The target is a PepSY domain-containing protein from Bacillota, possibly a single domain of it. The site lies mostly on its beta strands, and the binder is a nanobody that reaches them with its CDR3 loop.

Target sequence: MKNNNLYISPMQARTIALDEANVKNAEFNYQKISTTGDEKIYRLDFNTDYMDYCCYVDAKNGEVLGFDCCPSAA

Starting nanobody: QVQLQESGGGLVAAGGSLRLSCAASGNISSDNIMGWYRQAPGKERELVASITSDGSTNYADSVKGRFTISRDNAKNTVYLAMASLKPEDTAVYYCAALGGMRLRVRKLVEAMWEYWGQGTQVTVSS

Structure prediction before any mutation:
């Protein structure tokens, strides 16, 4: 069985981050995977025309651990 | 790069007090979360206290009422005032920071912390 993946994919993490930001699409500028023991976290930085976003997603269950947005400079 | 520098550790008798400091230097966002972890010999590293840039604090149950975390945002410095120290508080204490952007943290896990200090030893003699 190949569907017993313990971690969500990078694309699933992007989808979760877009849903949290309530936007349909964005430019993803940075994606980092951090691990400590069996913890795995995606950090996703992305933007639209007017907003910069940062989202932390738990790779095990897709939970949003942290989220931030601010107006883009110029 | 962000660098964290701890100070204030040392040897103290049980019942005594210490104040740890951690100064952050480099390009860190003013909206950040700073905290203290500790690791006793043979144990896993544990969160002791955390504080957001707007002053919201969280404490481990084992230190509530004895330890106080505070910060000076102008200096990008976090403090841990430790009172009523017990031998079980003996550990290396690590400063940590999570930042670079303004964050609304919903659940704080160890893997999220991006910057770590080198640690400072606190030894509480019986």
């Amino acid at each position: 069985m190949k569907n017993n993946n313990l971690y969500i994919s990078p694309m699933q993490a992007r989808t979760i981050a877009l849903d949290e930001a309530n936007v349909k699409n964005a430019e993803f500028n940075y994606q980092k995977i951090s691990t400590t023991g069996d913890e795995k976290i995606y950090r996703l930085d992305f933007n639209t025309d007017y907003m910069d976003y940062c989202c932390y997603v738990d790779a095990k269950n897709g939970e949003v651990l942290g989220f931030d947005c601010c107006p883009s400079a110029a | 790069q962000v660098q964290l520098q701890e100070s204030g550790g040392g040897l103290v008798a049980a019942g005594g007090s210490l104040r740890l400091s951690c100064a952050a230097s480099g390009n860190i966002s003013s909206d950040n979360i700073m905290g203290w972890y500790r690791q006793a010999p043979g144990k896993e590293r544990e969160l002791v206290a955390s504080i957001t840039s707007d002053g919201s604090t969280n404490y481990a149950d084992s230190v509530k009422g004895r330890f106080t975390i505070s910060r000076d945002n102008a200096k990008n410095t976090v403090y841990l005032a430790m009172a009523s120290l017990k031998p079980e508080d003996t550990a290396v204490y690590y400063c940590a920071a999570l930042g670079g952007m303004r964050l609304r943290v919903r659940k704080l896990v160890e893997a999220m912390w991006e910057y770590w200090g080198q640690g400072t030893q606190v030894t509480v003699s019986s």

All structures and binding outcomes here come from computed models of the complex, not from measurement. Numbering is sequential along each chain, without an antibody scheme. Residues 98 to 114 belong to the binder's CDR3, and lower numbers are the target's unless stated otherwise. Each step mutates the best design so far, called the reference.

## Step 1

In terms of predicted binding, L98V, M101F, E110L and A111S make the binder inferior to the starting reference. Originally, L98 rests on target Y56, M101 on C54, E110 on T36 and A111 on I41. The variant has no reliable placement, so the loss cannot be traced to one contact.

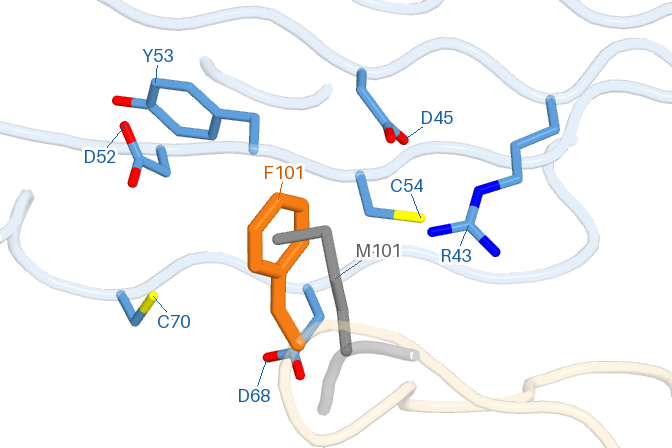
M101F near target C54 and D68, with the old side chain gray, the new one orange and target residues blue. In every panel, a dashed line is a polar contact in that particular model; the text goes by what most predictions agree on, which may be fewer bonds.

## Step 2

Under G99F and A111V, the interface is expected to become weaker. In the reference, the backbones of G99 and A111 hydrogen-bond to target R43 and E39, respectively. Larger side chains might crowd these close approaches, but there is no trustworthy model to show it.

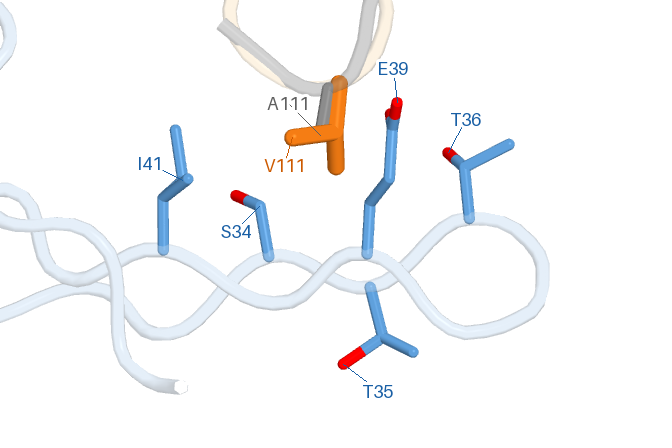
A111V beside target S34, E39 and I41.

## Step 3

Compared with the reference, the binder carrying R102Q and E114D shows a predicted gain in affinity. Q102 keeps the backbone hydrogen bond to target D68. E114 pairs with target R43 and hydrogen-bonds to Y56, whereas the shorter D114 forms a salt bridge with K32. Binder K107 also gains a salt bridge with E63. The rearranged charge pairs may explain the gain, though neither mutation is tested alone. Both are carried forward.

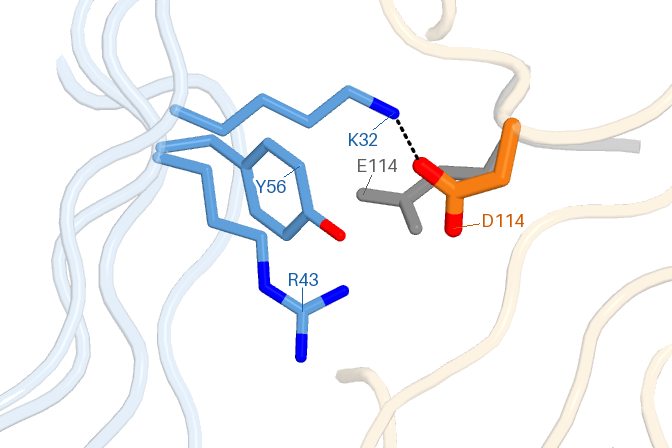
E114D with target K32, R43 and Y56.

## Step 4

L98V, L103I, R104K and R106I are predicted to leave the binder inferior to the reference. The backbone hydrogen bonds at the mutated positions survive, but V98 only grazes target Y56, and K104 lacks the arginine's packing against D68. I106 lies against V64 and L65, with no charge to pair with E20 in the target's helix. The added nonpolar contact apparently fails to repay these losses.

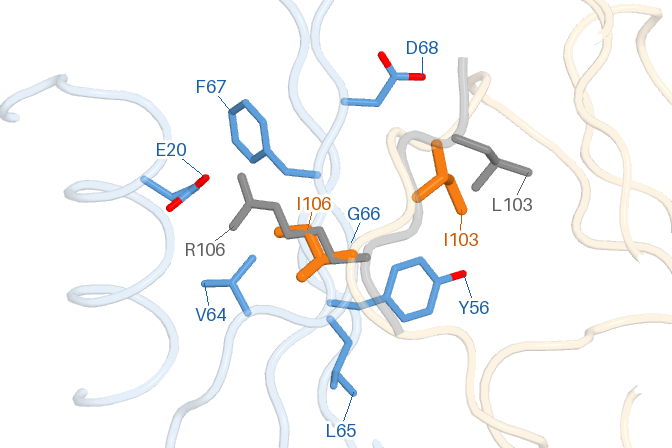
R106I and L103I among target E20, Y56, V64 and L65.

## Step 5

With L98Y, R106F, A111T and M112Y, the modelled interface becomes much weaker. In the reference, M112 nestles against target I41, Y56 and L65, a nonpolar patch that may suit flexible methionine better than a rigid ring. Phenylalanine also cannot replace the R106 salt bridge. Both explanations are tentative, since the variant finds no dependable pose.

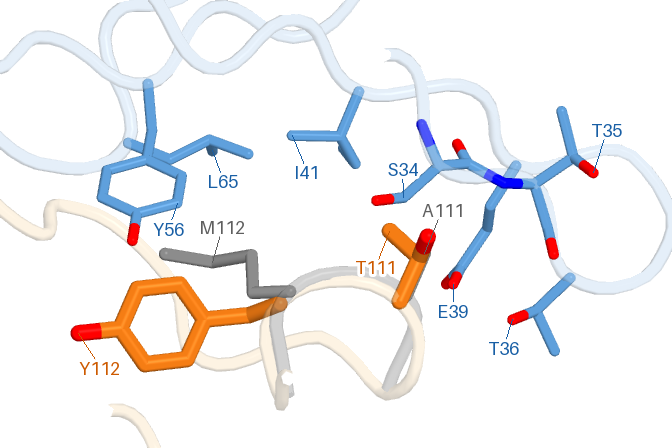
A111T and M112Y, laid onto the reference pose, near target E39, I41, Y56 and L65.

## Step 6

The binder carrying M101E and V105G shows a large computed loss of affinity. In the reference, M101 lies on target D52, Y53 and C54, while V105 only brushes L65 and G66. Glutamate could be repelled by D52, and glycine could loosen the loop, but the variant's placement is too uncertain to tell.

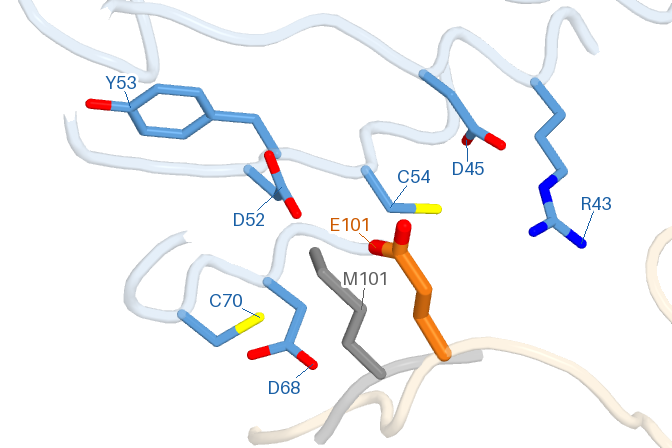
M101E near target D52, Y53 and C54.

## Step 7

For predicted binding, L98V, R104V, R106L and D114W make the design far inferior to the reference. They remove the charges behind two salt bridges, R106 with target E20 and D114 with K32. That is a plausible cost, although no convincing complex emerges to confirm it.

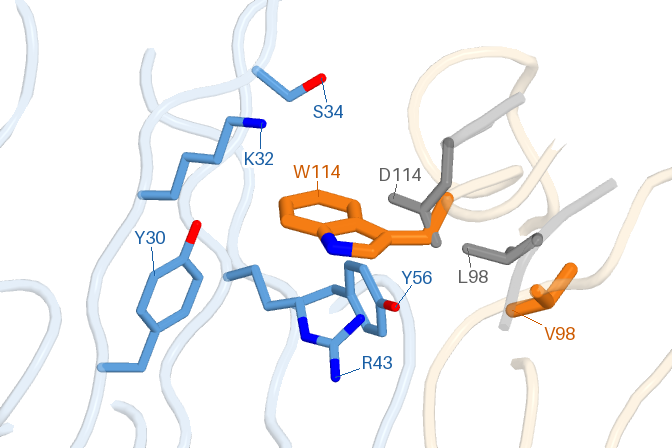
D114W and L98V near target K32, R43 and Y56.

## Step 8

Under Q102R, L103Q, R106Y and V109P, the interface is predicted to weaken. R102 gains a salt bridge with target D68, and P109 touches I41 and L65. Y106 gives up E20, which binder R104 takes over. However, polar Q103 loses the leucine's contact with Y56 and its backbone bond to D68, while M101 shifts from C54 to G66 and F67. The new charge pairs seem insufficient to offset this rearrangement.

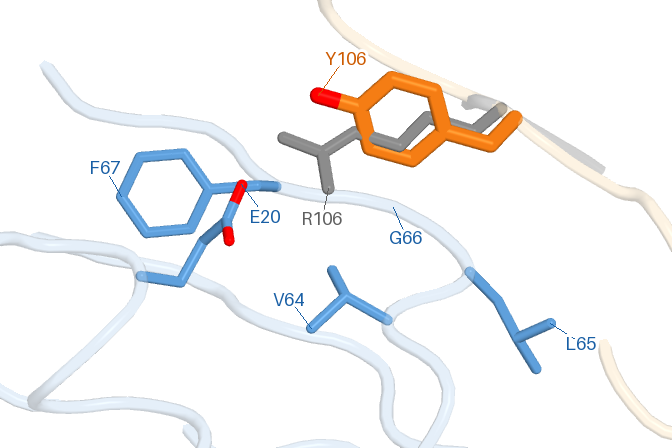
R106Y with target E20, V64 and L65.

## Step 9

Against the reference, Q102R, R104M, R106F and K107Y bring a large loss of predicted affinity. Backbone pairing with target L65 and F67 persists, and F106 spreads over V64, L65 and G66. Gone are the salt bridges from R106 to E20 and K107 to E63, along with V109's contact with I41. This suggests that aromatic rings substitute poorly for positive charges beside these acidic residues.

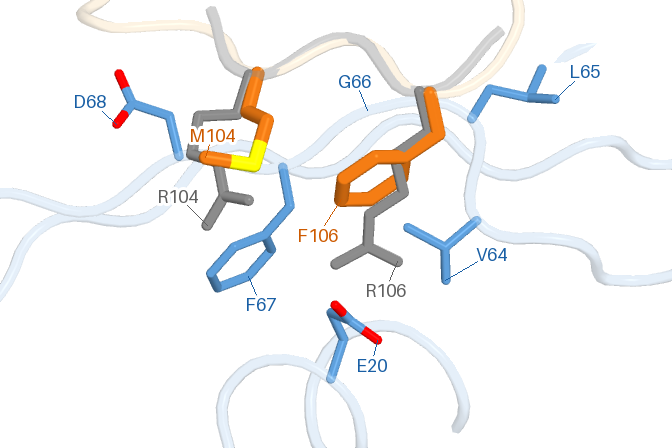
R106F and R104M near target E20, L65, F67 and D68.

## Step 10

G99L and L103Y are expected to make the binder inferior to the reference. L99 retains the backbone bond to target R43. Y103 makes no lasting contact, where leucine touches Y56 and bonds to D68, and the bridge from K107 to E63 also disappears. The ring may not fit the space that leucine occupies.

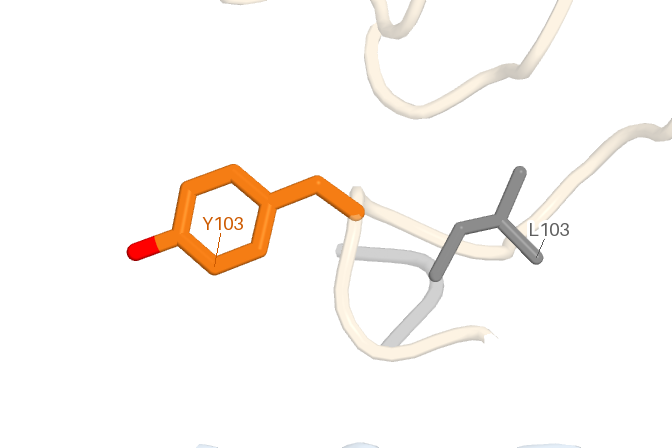
L103Y, with the old binder laid onto the new pose and no target residue close enough to draw.

## Step 11

Under A111Y and M112I, the computed interface becomes much weaker. In the reference, A111 sits against target E39, and M112 covers I41, Y56 and L65. Tyrosine may be too bulky, and branched isoleucine may lack methionine's reach, but the variant cannot be placed reliably.

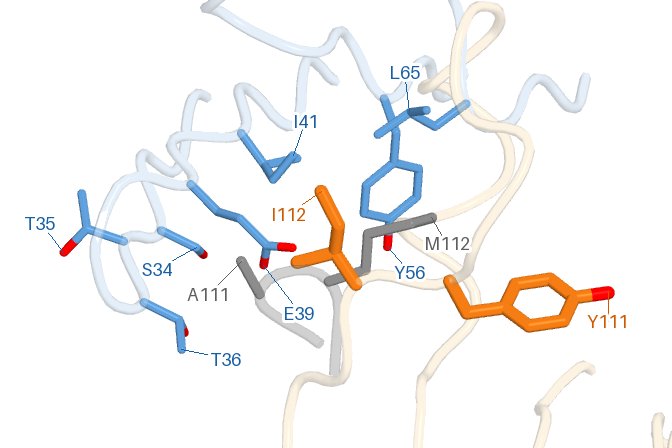
A111Y and M112I, laid onto the reference pose, near target E39, I41, Y56 and L65.

## Step 12

The binder with L103P, R104Y, V105T and E110D shows a steep drop in predicted affinity. In the reference, L103 and R104 bond through their backbones to target D68 and F67, and E110 leans on T36. Proline restricts the backbone and lacks an amide hydrogen, so it might disrupt this stretch at 103. Without a credible pose, the other mutations remain suspects too.

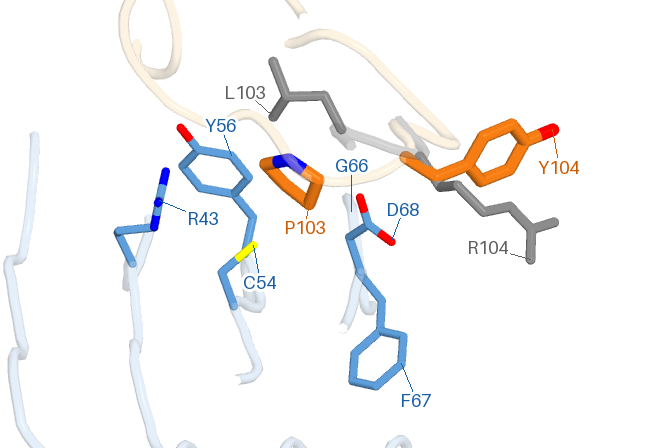
L103P and R104Y near target Y56, F67 and D68.

## Step 13

In modelled binding, L98I, M101F, L103G and V109L make the binder far superior to the reference. F101 leaves target D52 and Y53 and lies across C54, Y56, G66, F67 and D68. G103 keeps its backbone bond to D68 but no longer covers Y56, which I98 now scarcely reaches. L109 exchanges I41 for L65, binder G100 gains a backbone bond to R43, and A111 gains contact with T35.

M101F also appears in the losing variant of step 1, where L103 is still present. Removing that leucine may make room for the ring, though no variant isolates the pair. All four mutations enter the reference.

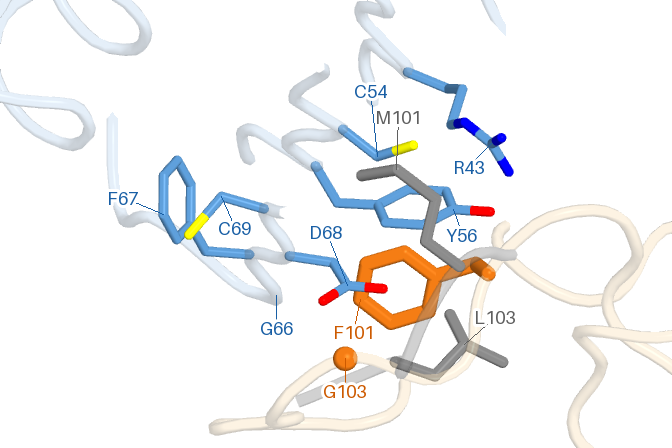
M101F and L103G with target C54, Y56, G66, F67 and D68.

## Step 14

With I98P and R104S, the interface is expected to become much weaker. P98 skims target Y56 as isoleucine does, and S104 keeps the backbone pairing with F67. Binder G103 loses its bond to D68, but the contacts hardly explain so large a decline.

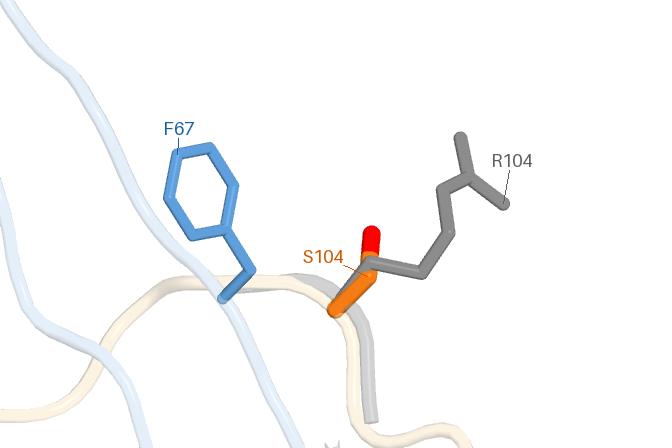
R104S beside target F67.

## Step 15

Relative to the reference, K107G, E110Y, M112L and D114S give a large predicted loss of affinity. Glycine and serine cannot maintain the salt bridges to target E63 and K32. The other mutations reshape the side chains facing T36 and the patch of I41, Y56 and L65. The variant's binding mode is uncertain, so these possible costs cannot be separated.

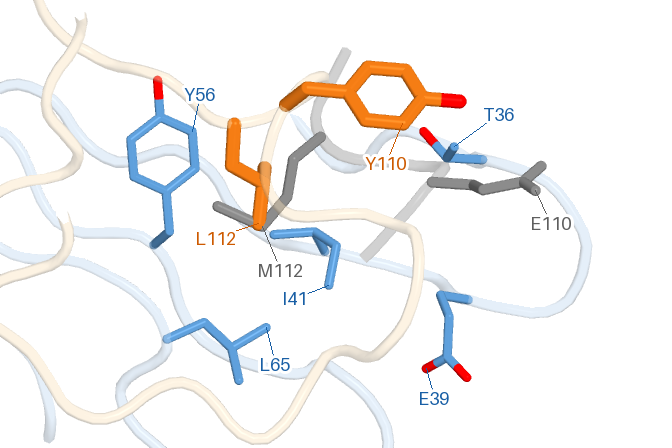
M112L and E110Y near target T36, I41, Y56 and L65.

## Step 16

F101L, G103Q, R106F and L109P make the binder far inferior in computed binding. L101 lacks the ring's contacts with target C54 and D68, although Q103 adds hydrogen bonds to D68 and C69. F106 cedes E20 to binder R104, and P109 trades E39 for I41. The backbone bonds from G100 to R43 and E110 to E39 vanish, and the binder's own D31 approaches the like-charged target D68. Reduced packing, lost bonds and repulsion may all contribute.

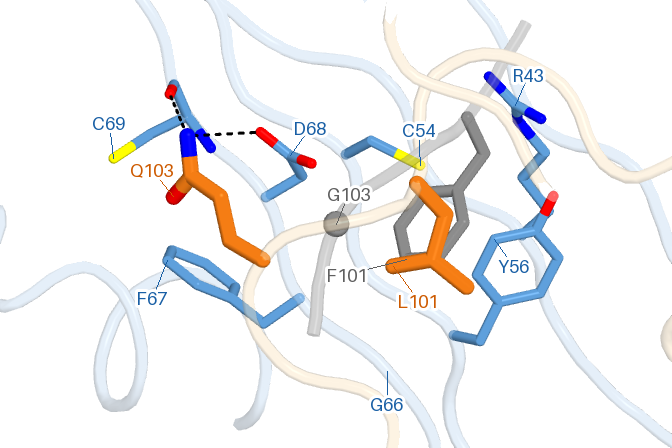
F101L and G103Q with target C54, Y56, D68 and C69.

## Step 17

Under D54G in the binder's CDR2, together with Q102S, E110M and W113F, the interface is predicted to become stronger. Binder positions 54 and 113 make no persistent contact before or after, and 102 stays at the fringe of target D68. M110 keeps glutamate's contacts with T36 and E39, while G103 loses its bond to D68 and A111 its contact with T35. The contacts do not explain the gain, though shedding negative charge may help against an acidic site. All four mutations are kept.

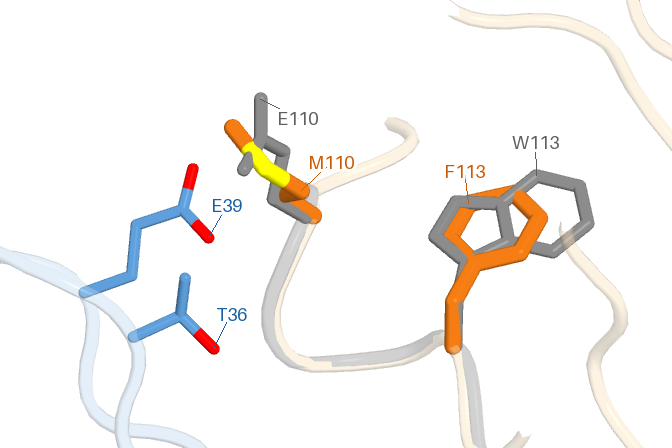
E110M and W113F, with target T36 and E39.

## Step 18

The binder carrying G99D, R104P, V105P and M110E shows essentially no change in predicted affinity. Positions 99, 105 and 110 keep their contacts. P104 loses the backbone pairing with target F67, while S102 and G103 gain hydrogen bonds to D68, perhaps in compensation. The reference stays as it is.

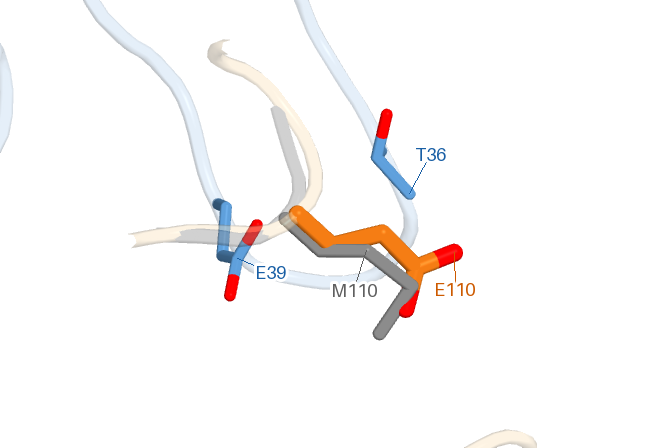
M110E beside target T36 and E39.

## What the target wants

The best design comes from step 17 and is predicted to bind far better than the start. It carries the binder mutations D54G, L98I, M101F, R102S, L103G, V109L, E110M, W113F and E114D.

Final nanobody: QVQLQESGGGLVAAGGSLRLSCAASGNISSDNIMGWYRQAPGKERELVASITSGGSTNYADSVKGRFTISRDNAKNTVYLAMASLKPEDTAVYYCAAIGGFSGRVRKLLMAMFDYWGQGTQVTVSS

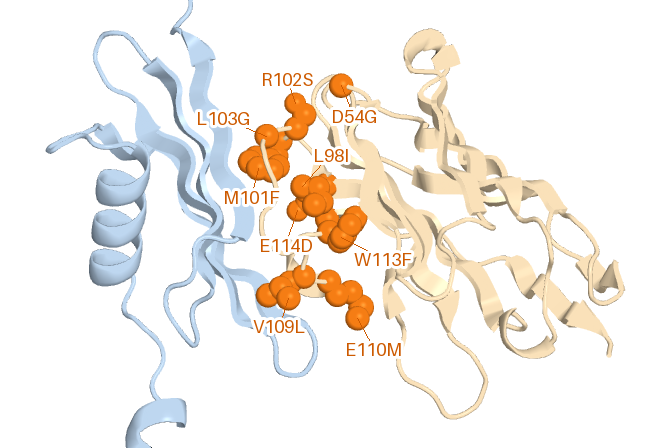
The final complex, with the target pale blue, the binder pale orange and side chains that differ from the start as orange spheres.

The predictions favor a CDR3 that runs along the target's strand, pairing its backbone at 104, 106 and 107 with F67 and L65. Further backbone bonds link 99 and 100 to R43, and 110 and 111 to E39. Side-chain preferences are less certain, because every step combines mutations.

For packing, the models favor phenylalanine at 101 with glycine at 103, leucine at 109 against L65, a small alanine at 111, and methionine at 112 over I41, Y56 and L65. Around this core they favor complementary charges: R106 for target E20, K107 near E63 and D114 for K32. Position 110 keeps its contacts as either methionine or glutamate.

The changes to avoid are those found only in variants predicted to bind worse, notably nonpolar or aromatic residues at 106, anything larger at 111, replacements for M112, an acid at 101, and tyrosine, glutamine or proline at 103.